How does a binder grip a helical surface where greasy and charged side chains lie side by side? That was the problem posed by this site on rubrerythrin from Clostridia. Its methionines, valine and alanine offered nonpolar surface to cover, but among them sat glutamates, lysines and arginine, which are costly to take out of water without a partner.

The target had this sequence: MDSNNMMNTRDCLQRAWNNSMELVRDFEMYSKNIDDSKVSSTFKKMAEEQGMMAHNLRELFNQYDSQQK

The starting binder was this nanobody: QVQLVESGGGLVQAGDSLTLSCAASGRTSSIYTMGWFRQHPGKEREFVASIRLSDGSTYYADSVKGRFTISRDDVKNMVYLQMNSLKPEDTAVYYCAAILDDLLILLPSLMDYWGQGTQVTVSS

Predicted structure:
Amino acid sequence: MDSNNMMNTRDCLQRAWNNSMELVRDFEMYSKNIDDSKVSSTFKKMAEEQGMMAHNLRELFNQYDSQQK
Amino acid sequence: QVQLVESGGGLVQAGDSLTLSCAASGRTSSIYTMGWFRQHPGKEREFVASIRLSDGSTYYADSVKGRFTISRDDVKNMVYLQMNSLKPEDTAVYYCAAILDDLLILLPSLMDYWGQGTQVTVSS
């Protein structure tokens, strides 16, 4: 049951995981390059939070993918 | 699971060089990036250097650029930190760490595995 209108569970997990990691990399980059200490530290904290979400999605994806294959 | 074991720490004088080694064992094929952190007395762990295992890309903290070099030996599953021109402010416990996601600029809270740490002391 694959269709263009309905992403299967594996695709949802993989896309969410990939997008989360892209945000982690972006937030870390912003944290390193921004001079304003409040803004910089906020992005660093957001990178950590987004990274925890990415980790959870990675674990779900790995568990789901191994069961399908 | 992955196990990381550091070696090579010790007491040296300012200006000396020292090489730290990190041996990885277990399910090492899942590691994307390895790196080094250090912890000064009473401080949080801070990033030192990292190397992405797929392509050898490296990243360094500003405080160590030009003095420290991270490298790898894929055959032995080893990562090295060559520390030259050591200063008293480099005194710290150095930790090897590994992450299972594609991240080169490492954050301590996101690391999947840590070594036990090795003490480096640089006397003036």

Numbering runs sequentially along each chain, not by an antibody scheme. However plausible they look, the structures and binding effects here were all computed, not measured.

At the outset, the nanobody met the target through its third binding loop, CDR3. In each round, a script made one or two substitutions in the best design so far, which I'll call the incumbent.

Round one tried Ile105Lys, at a CDR3 isoleucine that rested against the target's Glu28 and Lys32. The predicted affinity trailed the incumbent's. The variant could not be placed reliably on the target, so we can only infer that a flexible, charged chain was a poor replacement for compact hydrocarbon, even beside a glutamate.

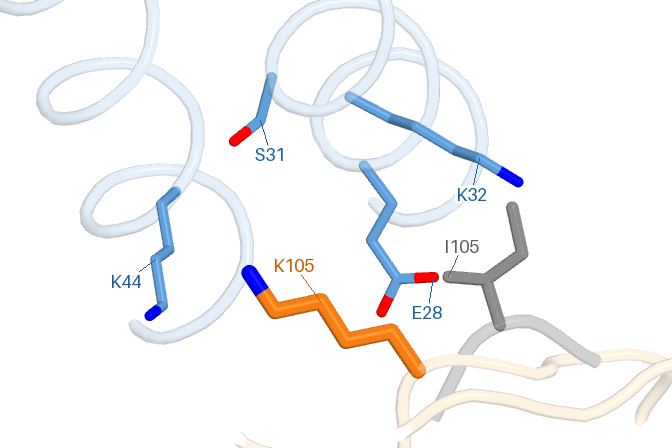
Ile105Lys is shown with the old side chain in gray, the new one in orange, and target residues Glu28, Ser31, Lys32 and Lys44 in blue. Here and below, any dashes link polar atoms that lie close in one sampled model; the description keeps to bonds found in a majority of the models.

Round two made Asp101Gln in CDR3. The aspartate hydrogen-bonded to the target's Trp17, touched Met21 and formed a salt bridge with Arg58. The modelled interface bound worse. No trustworthy arrangement emerged, but a neutral amide cannot keep a salt bridge, and that probably mattered.

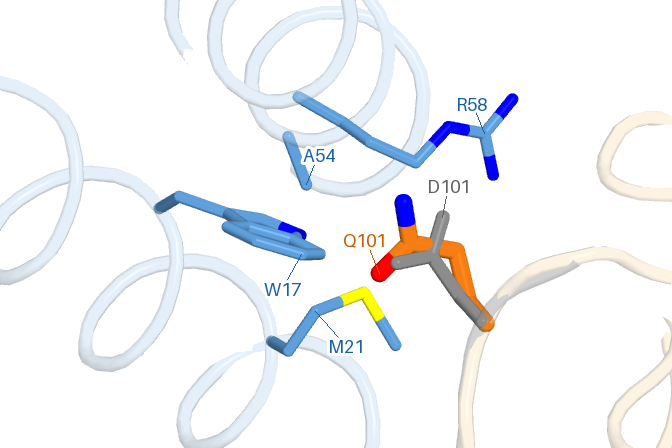
Asp101Gln is laid onto the earlier pose, beside target Trp17, Met21, Ala54 and Arg58.

Round three, Ile105Leu, returned to the side chain lying on the target's Glu28 and Lys32. In the prediction, this variant seemed to bind less strongly than the incumbent. Its contacts were uncertain. Leucine is about as greasy as isoleucine but branches farther from the backbone, which suggested that shape counted here.

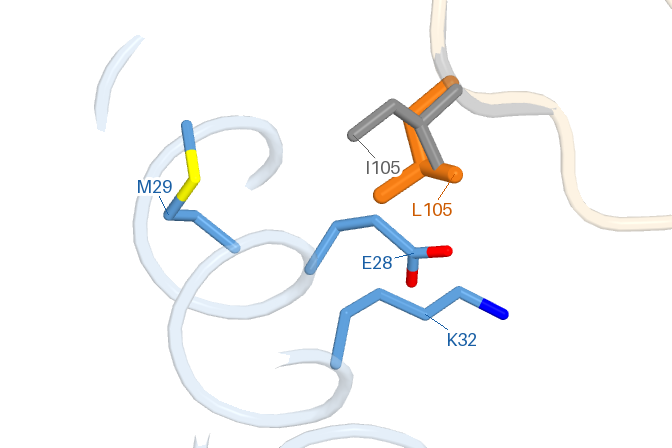
Ile105Leu is superimposed on the earlier pose, with target Glu28, Met29 and Lys32.

Round four combined Leu103Tyr + Ile105Thr in CDR3, where the leucine touched the target's Val24 and the isoleucine its Glu28 and Lys32. The computed verdict was poorer binding, with no dependable structure. Both substitutions brought hydroxyls to nonpolar positions, but neither could be blamed individually.

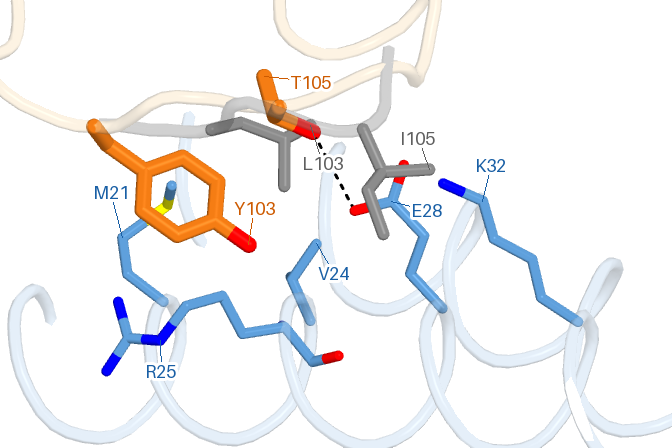
Leu103Tyr + Ile105Thr appears with target Met21, Val24, Arg25, Glu28 and Lys32.

Round five paired Asp101Ser + Leu107Lys. The aspartate bridged to the target's Arg58, while the leucine, farther along CDR3, lay against its Glu28, Lys44, Ala47 and Glu48. The pair was expected to lower affinity. The geometry stayed unresolved; losing the salt bridge, losing the leucine's packing, or both could have been responsible.

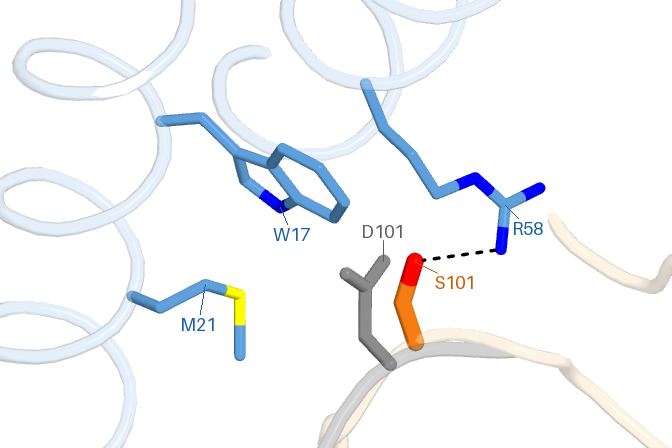
Asp101Ser is drawn with target Trp17, Met21 and Arg58.

Round six, still on the starting design, made Thr58Trp + Leu104Ile, in CDR2 and CDR3 respectively. Neither old residue had a lasting contact with the target. The predicted affinity exceeded the incumbent's, and both substitutions were carried forward.

The nanobody shifted on the target. Its Trp58 lay against the target's Lys32 and its Ile104 against Glu28, each also making a backbone hydrogen bond to that partner. Binder Arg52 gained a salt bridge to Glu28, binder Ile105 a backbone hydrogen bond to the same glutamate, and binder Tyr59 a contact with target Lys44. In exchange, the binder's Leu100 eased off Arg58, its Leu107 left Glu28, and its Asp102 lost a backbone hydrogen bond to target Arg25. Recruiting a second loop probably outweighed those losses, though the credit belonged to the pair.

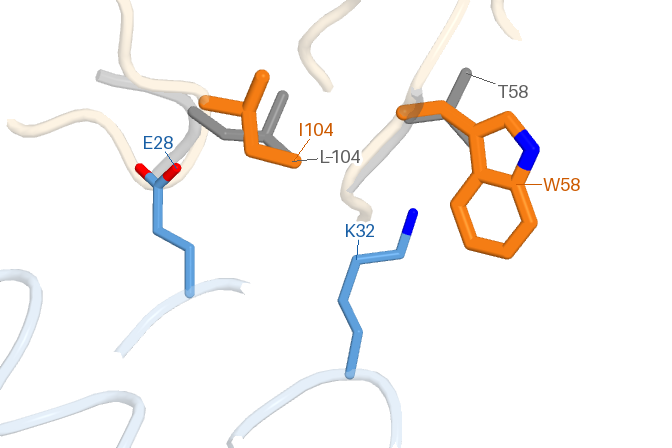
Thr58Trp + Leu104Ile is shown near target Glu28 and Lys32, with the old binder laid onto the new pose.

Round seven tried Leu100Phe + Asp102Gln in CDR3. The leucine now only grazed the target's Arg58, and the aspartate its Met21 and Arg25. For this variant, the modelled interface bound far worse. It had no reliable placement, and the loss of such faint contacts did not explain so large a drop.

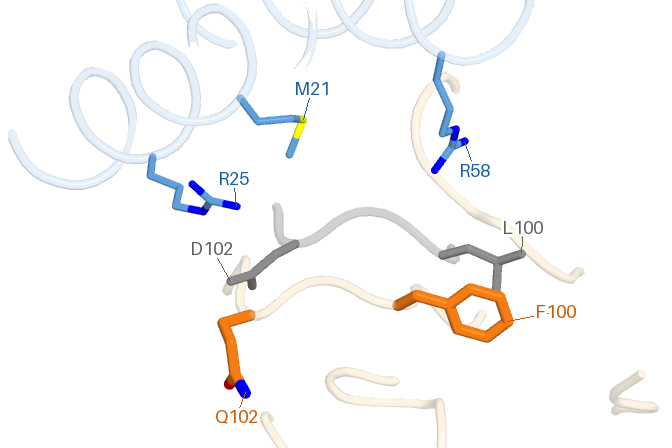
Leu100Phe + Asp102Gln appears beside target Met21, Arg25 and Arg58.

Round eight made Asp102Trp + Leu103Tyr, replacing that lightly engaged aspartate and a leucine that now covered the target's Met21 and Val24. By computation, the variant seemed to bind much less strongly than the incumbent. No clear binding mode was found. Two aromatic rings may have been too bulky for this stretch of loop.

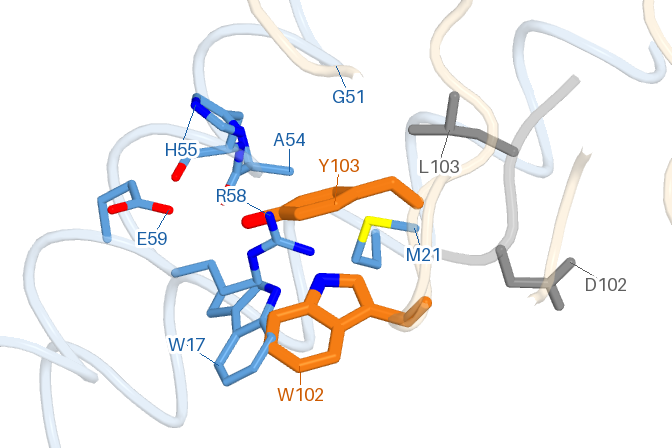
Asp102Trp + Leu103Tyr is laid onto the earlier pose, among target residues including Trp17, Met21, His55 and Arg58.

Round nine was Leu110Ile, at a CDR3 leucine touching the target's Gly51, Met52 and His55. The prediction was better binding, and this became the incumbent. Ile110 kept Met52 and His55 but left Gly51. Elsewhere, binder Ile105 reached target Ala47, while binder Ile104 stopped packing against Glu28. Branching nearer the backbone may have seated the loop more comfortably.

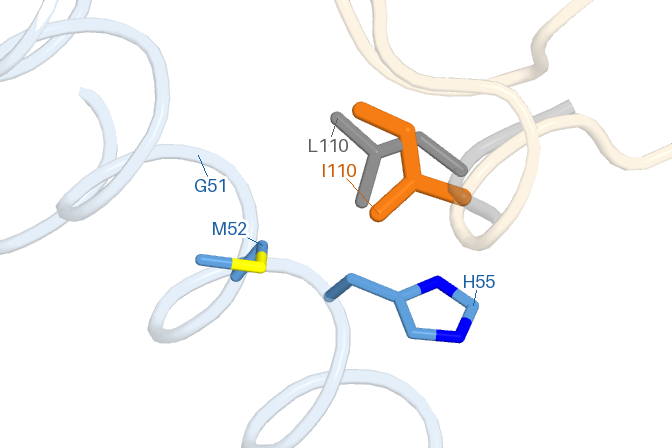
Leu110Ile is drawn with target Gly51, Met52 and His55.

Round ten tested Ile105Lys in this new setting, where the isoleucine made a backbone hydrogen bond to the target's Glu28 and nestled among Glu28, Lys44 and Ala47. The substitution was expected to lower affinity sharply. The complex was too uncertain to read, but a positive charge would plausibly be unwelcome between an alanine and another lysine.

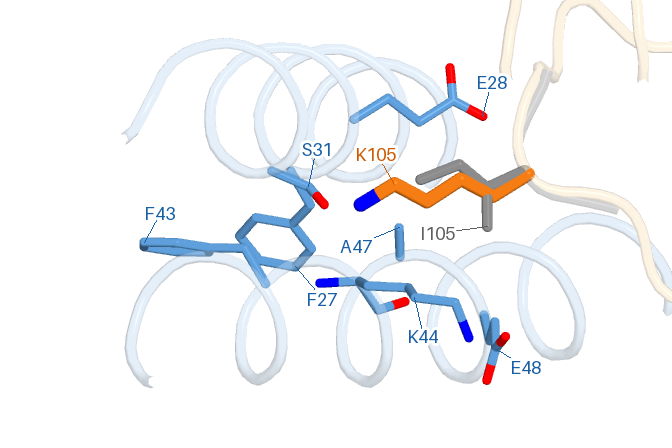
Ile105Lys is superimposed on the earlier pose, with target residues including Glu28, Lys44, Ala47 and Glu48.

Round eleven made Ile105Val, starting from those same contacts. The computed affinity fell short of the incumbent's. Valine kept the backbone hydrogen bond and still touched the target's Glu28 and Ala47, but no longer reached Lys44. Although binder Ile104 regained its packing on Glu28, that apparently did not repay the missing carbon.

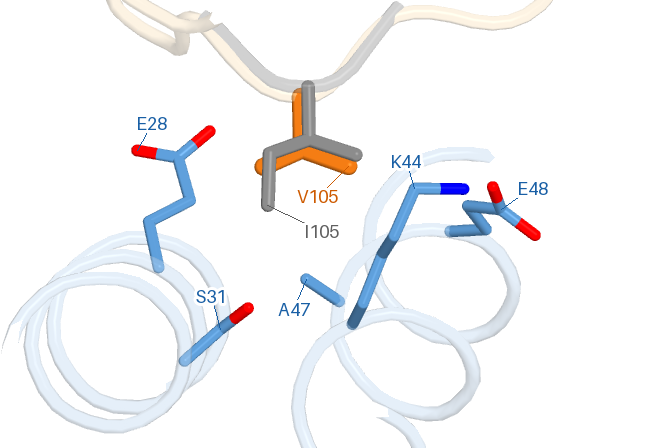
Ile105Val appears with target Glu28, Ser31, Lys44, Ala47 and Glu48.

Round twelve combined Leu107Ile + Asp112Leu in CDR3. The leucine now sat on the target's Glu48 and Met52; the aspartate formed a salt bridge with its Arg58, close to the like charge of Glu59. The predicted interface bound far worse, and no credible pose emerged. Any relief of repulsion was perhaps swamped by losing the salt bridge, though reshaping position 107 could also have hurt.

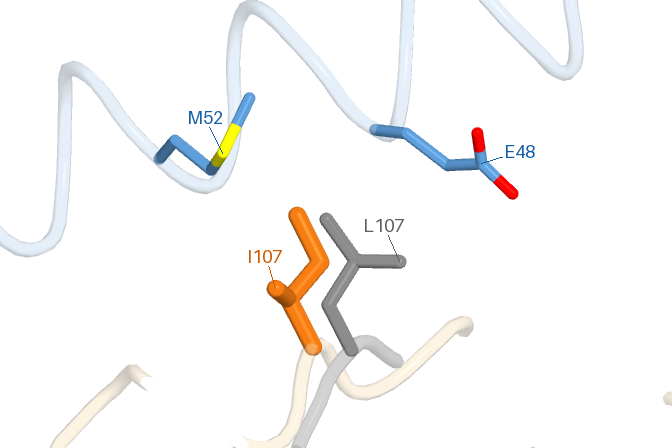
Leu107Ile is laid onto the earlier pose, beside target Glu48 and Met52.

Round thirteen tried Ser109Glu, at a CDR3 serine that just brushed the target's Met52 and His55. As modelled, the variant seemed to bind more strongly than the incumbent, and it took over. Glu109 lay against Met52, so its longer stem probably supplied packing that serine could not. Its charge may have helped too, although no new salt bridge appeared.

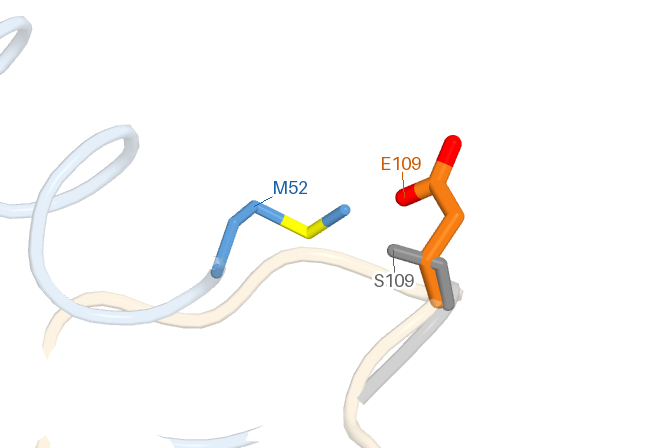
Ser109Glu is shown with target Met52.

Round fourteen, Glu109His, replaced that glutamate on the target's Met52. The computed result was much poorer binding. Histidine still touched Met52, but binder Tyr59 lost its contact with target Lys32, and binder Ile105 its contact with Ala47. Reaching the methionine was evidently not enough; the ring, or the loss of negative charge, may have unsettled the wider interface.

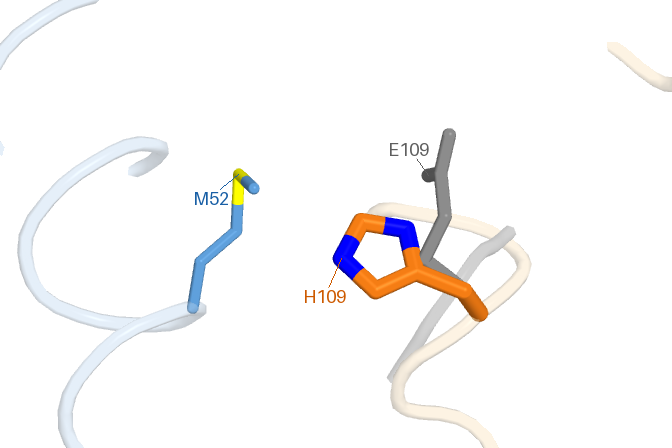
Glu109His is shown with target Met52.

Round fifteen made Ile105Asn. By now the isoleucine touched the target's Glu28, Lys44, Ala47 and Glu48, alongside its backbone hydrogen bond. The substitution was expected to reduce affinity greatly. Asparagine kept that bond and added another to Glu28, and binder Ile104 again leaned on that glutamate, but the packing at position 105 vanished. A hydrogen bond competing with water was probably poor compensation for covering an alanine and the hydrocarbon stems of charged residues.

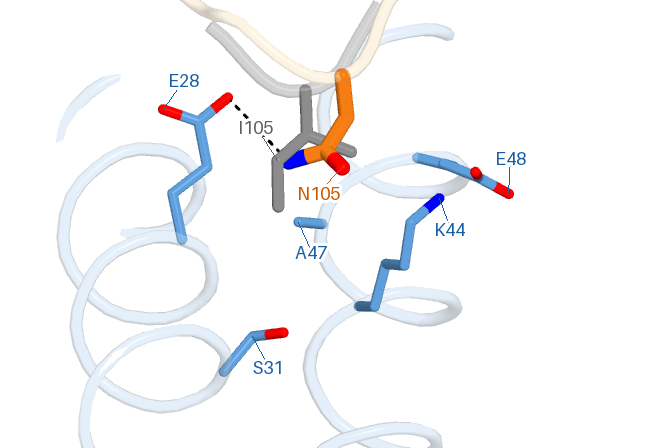
Ile105Asn is drawn among target Glu28, Ser31, Lys44, Ala47 and Glu48.

Round sixteen was Leu103Ile, at the leucine covering the target's Met21 and Val24. The predicted affinity surpassed the incumbent's, and the substitution was kept. Isoleucine touched the same residues, so the contacts did not explain the gain; a snugger fit or a stiffer loop was possible.

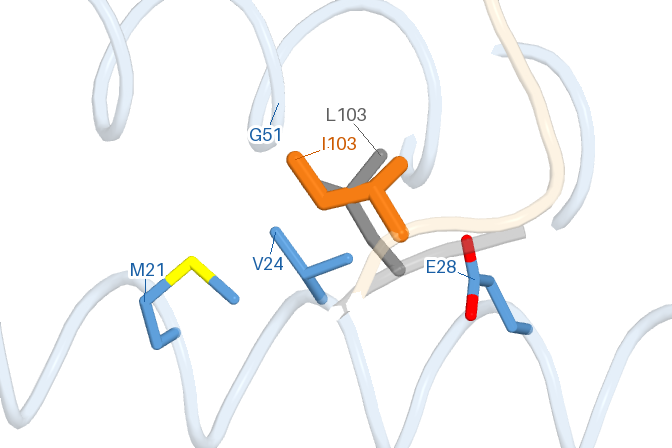
Leu103Ile appears with target Met21, Val24, Glu28 and Gly51.

The best design overall thus carried Thr58Trp + Leu103Ile + Leu104Ile + Ser109Glu + Leu110Ile. It was predicted to bind far better than the start, with a confidently modelled interface.

Here was its sequence: QVQLVESGGGLVQAGDSLTLSCAASGRTSSIYTMGWFRQHPGKEREFVASIRLSDGSWYYADSVKGRFTISRDDVKNMVYLQMNSLKPEDTAVYYCAAILDDIIILLPEIMDYWGQGTQVTVSS

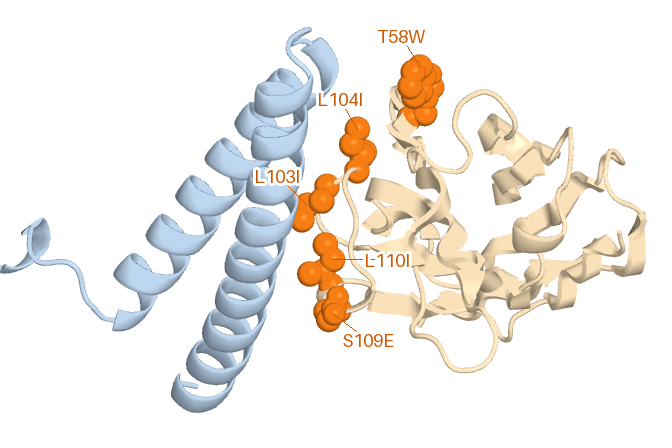
The whole final complex shows the target in pale blue and the binder in pale orange, with side chains that differ from the start as orange spheres.

So what did this target want from a binder? The predictions favored a CDR3 of precisely shaped aliphatic side chains: Ile103 on the target's Met21 and Val24, Leu107 on its Glu48 and Met52, and Ile110 on its Met52 and His55. Binder Ile105, set among target Glu28, Lys44, Ala47 and Glu48, outperformed every replacement tried.

Around that core, they favored the binder's Asp101 and Asp112 paired with target Arg58, and its Glu109 against Met52. Target Glu28 was held by a salt bridge from binder Arg52 and by backbone hydrogen bonds from Ile104 and Ile105. The CDR2 aromatics extended the grip, Trp58 at target Lys32 and Tyr59 across Lys32 and Lys44.

They disfavored shortening, rebranching or adding polarity at binder position 105, removing the charge at 101, and placing histidine at 109. Aromatics at 100, 102 and 103 and loss of the acid at 112 also fared poorly, though only ever in paired substitutions. On this mixed surface, even the choice between leucine and isoleucine changed the predicted binding, and the preferred one depended on the position.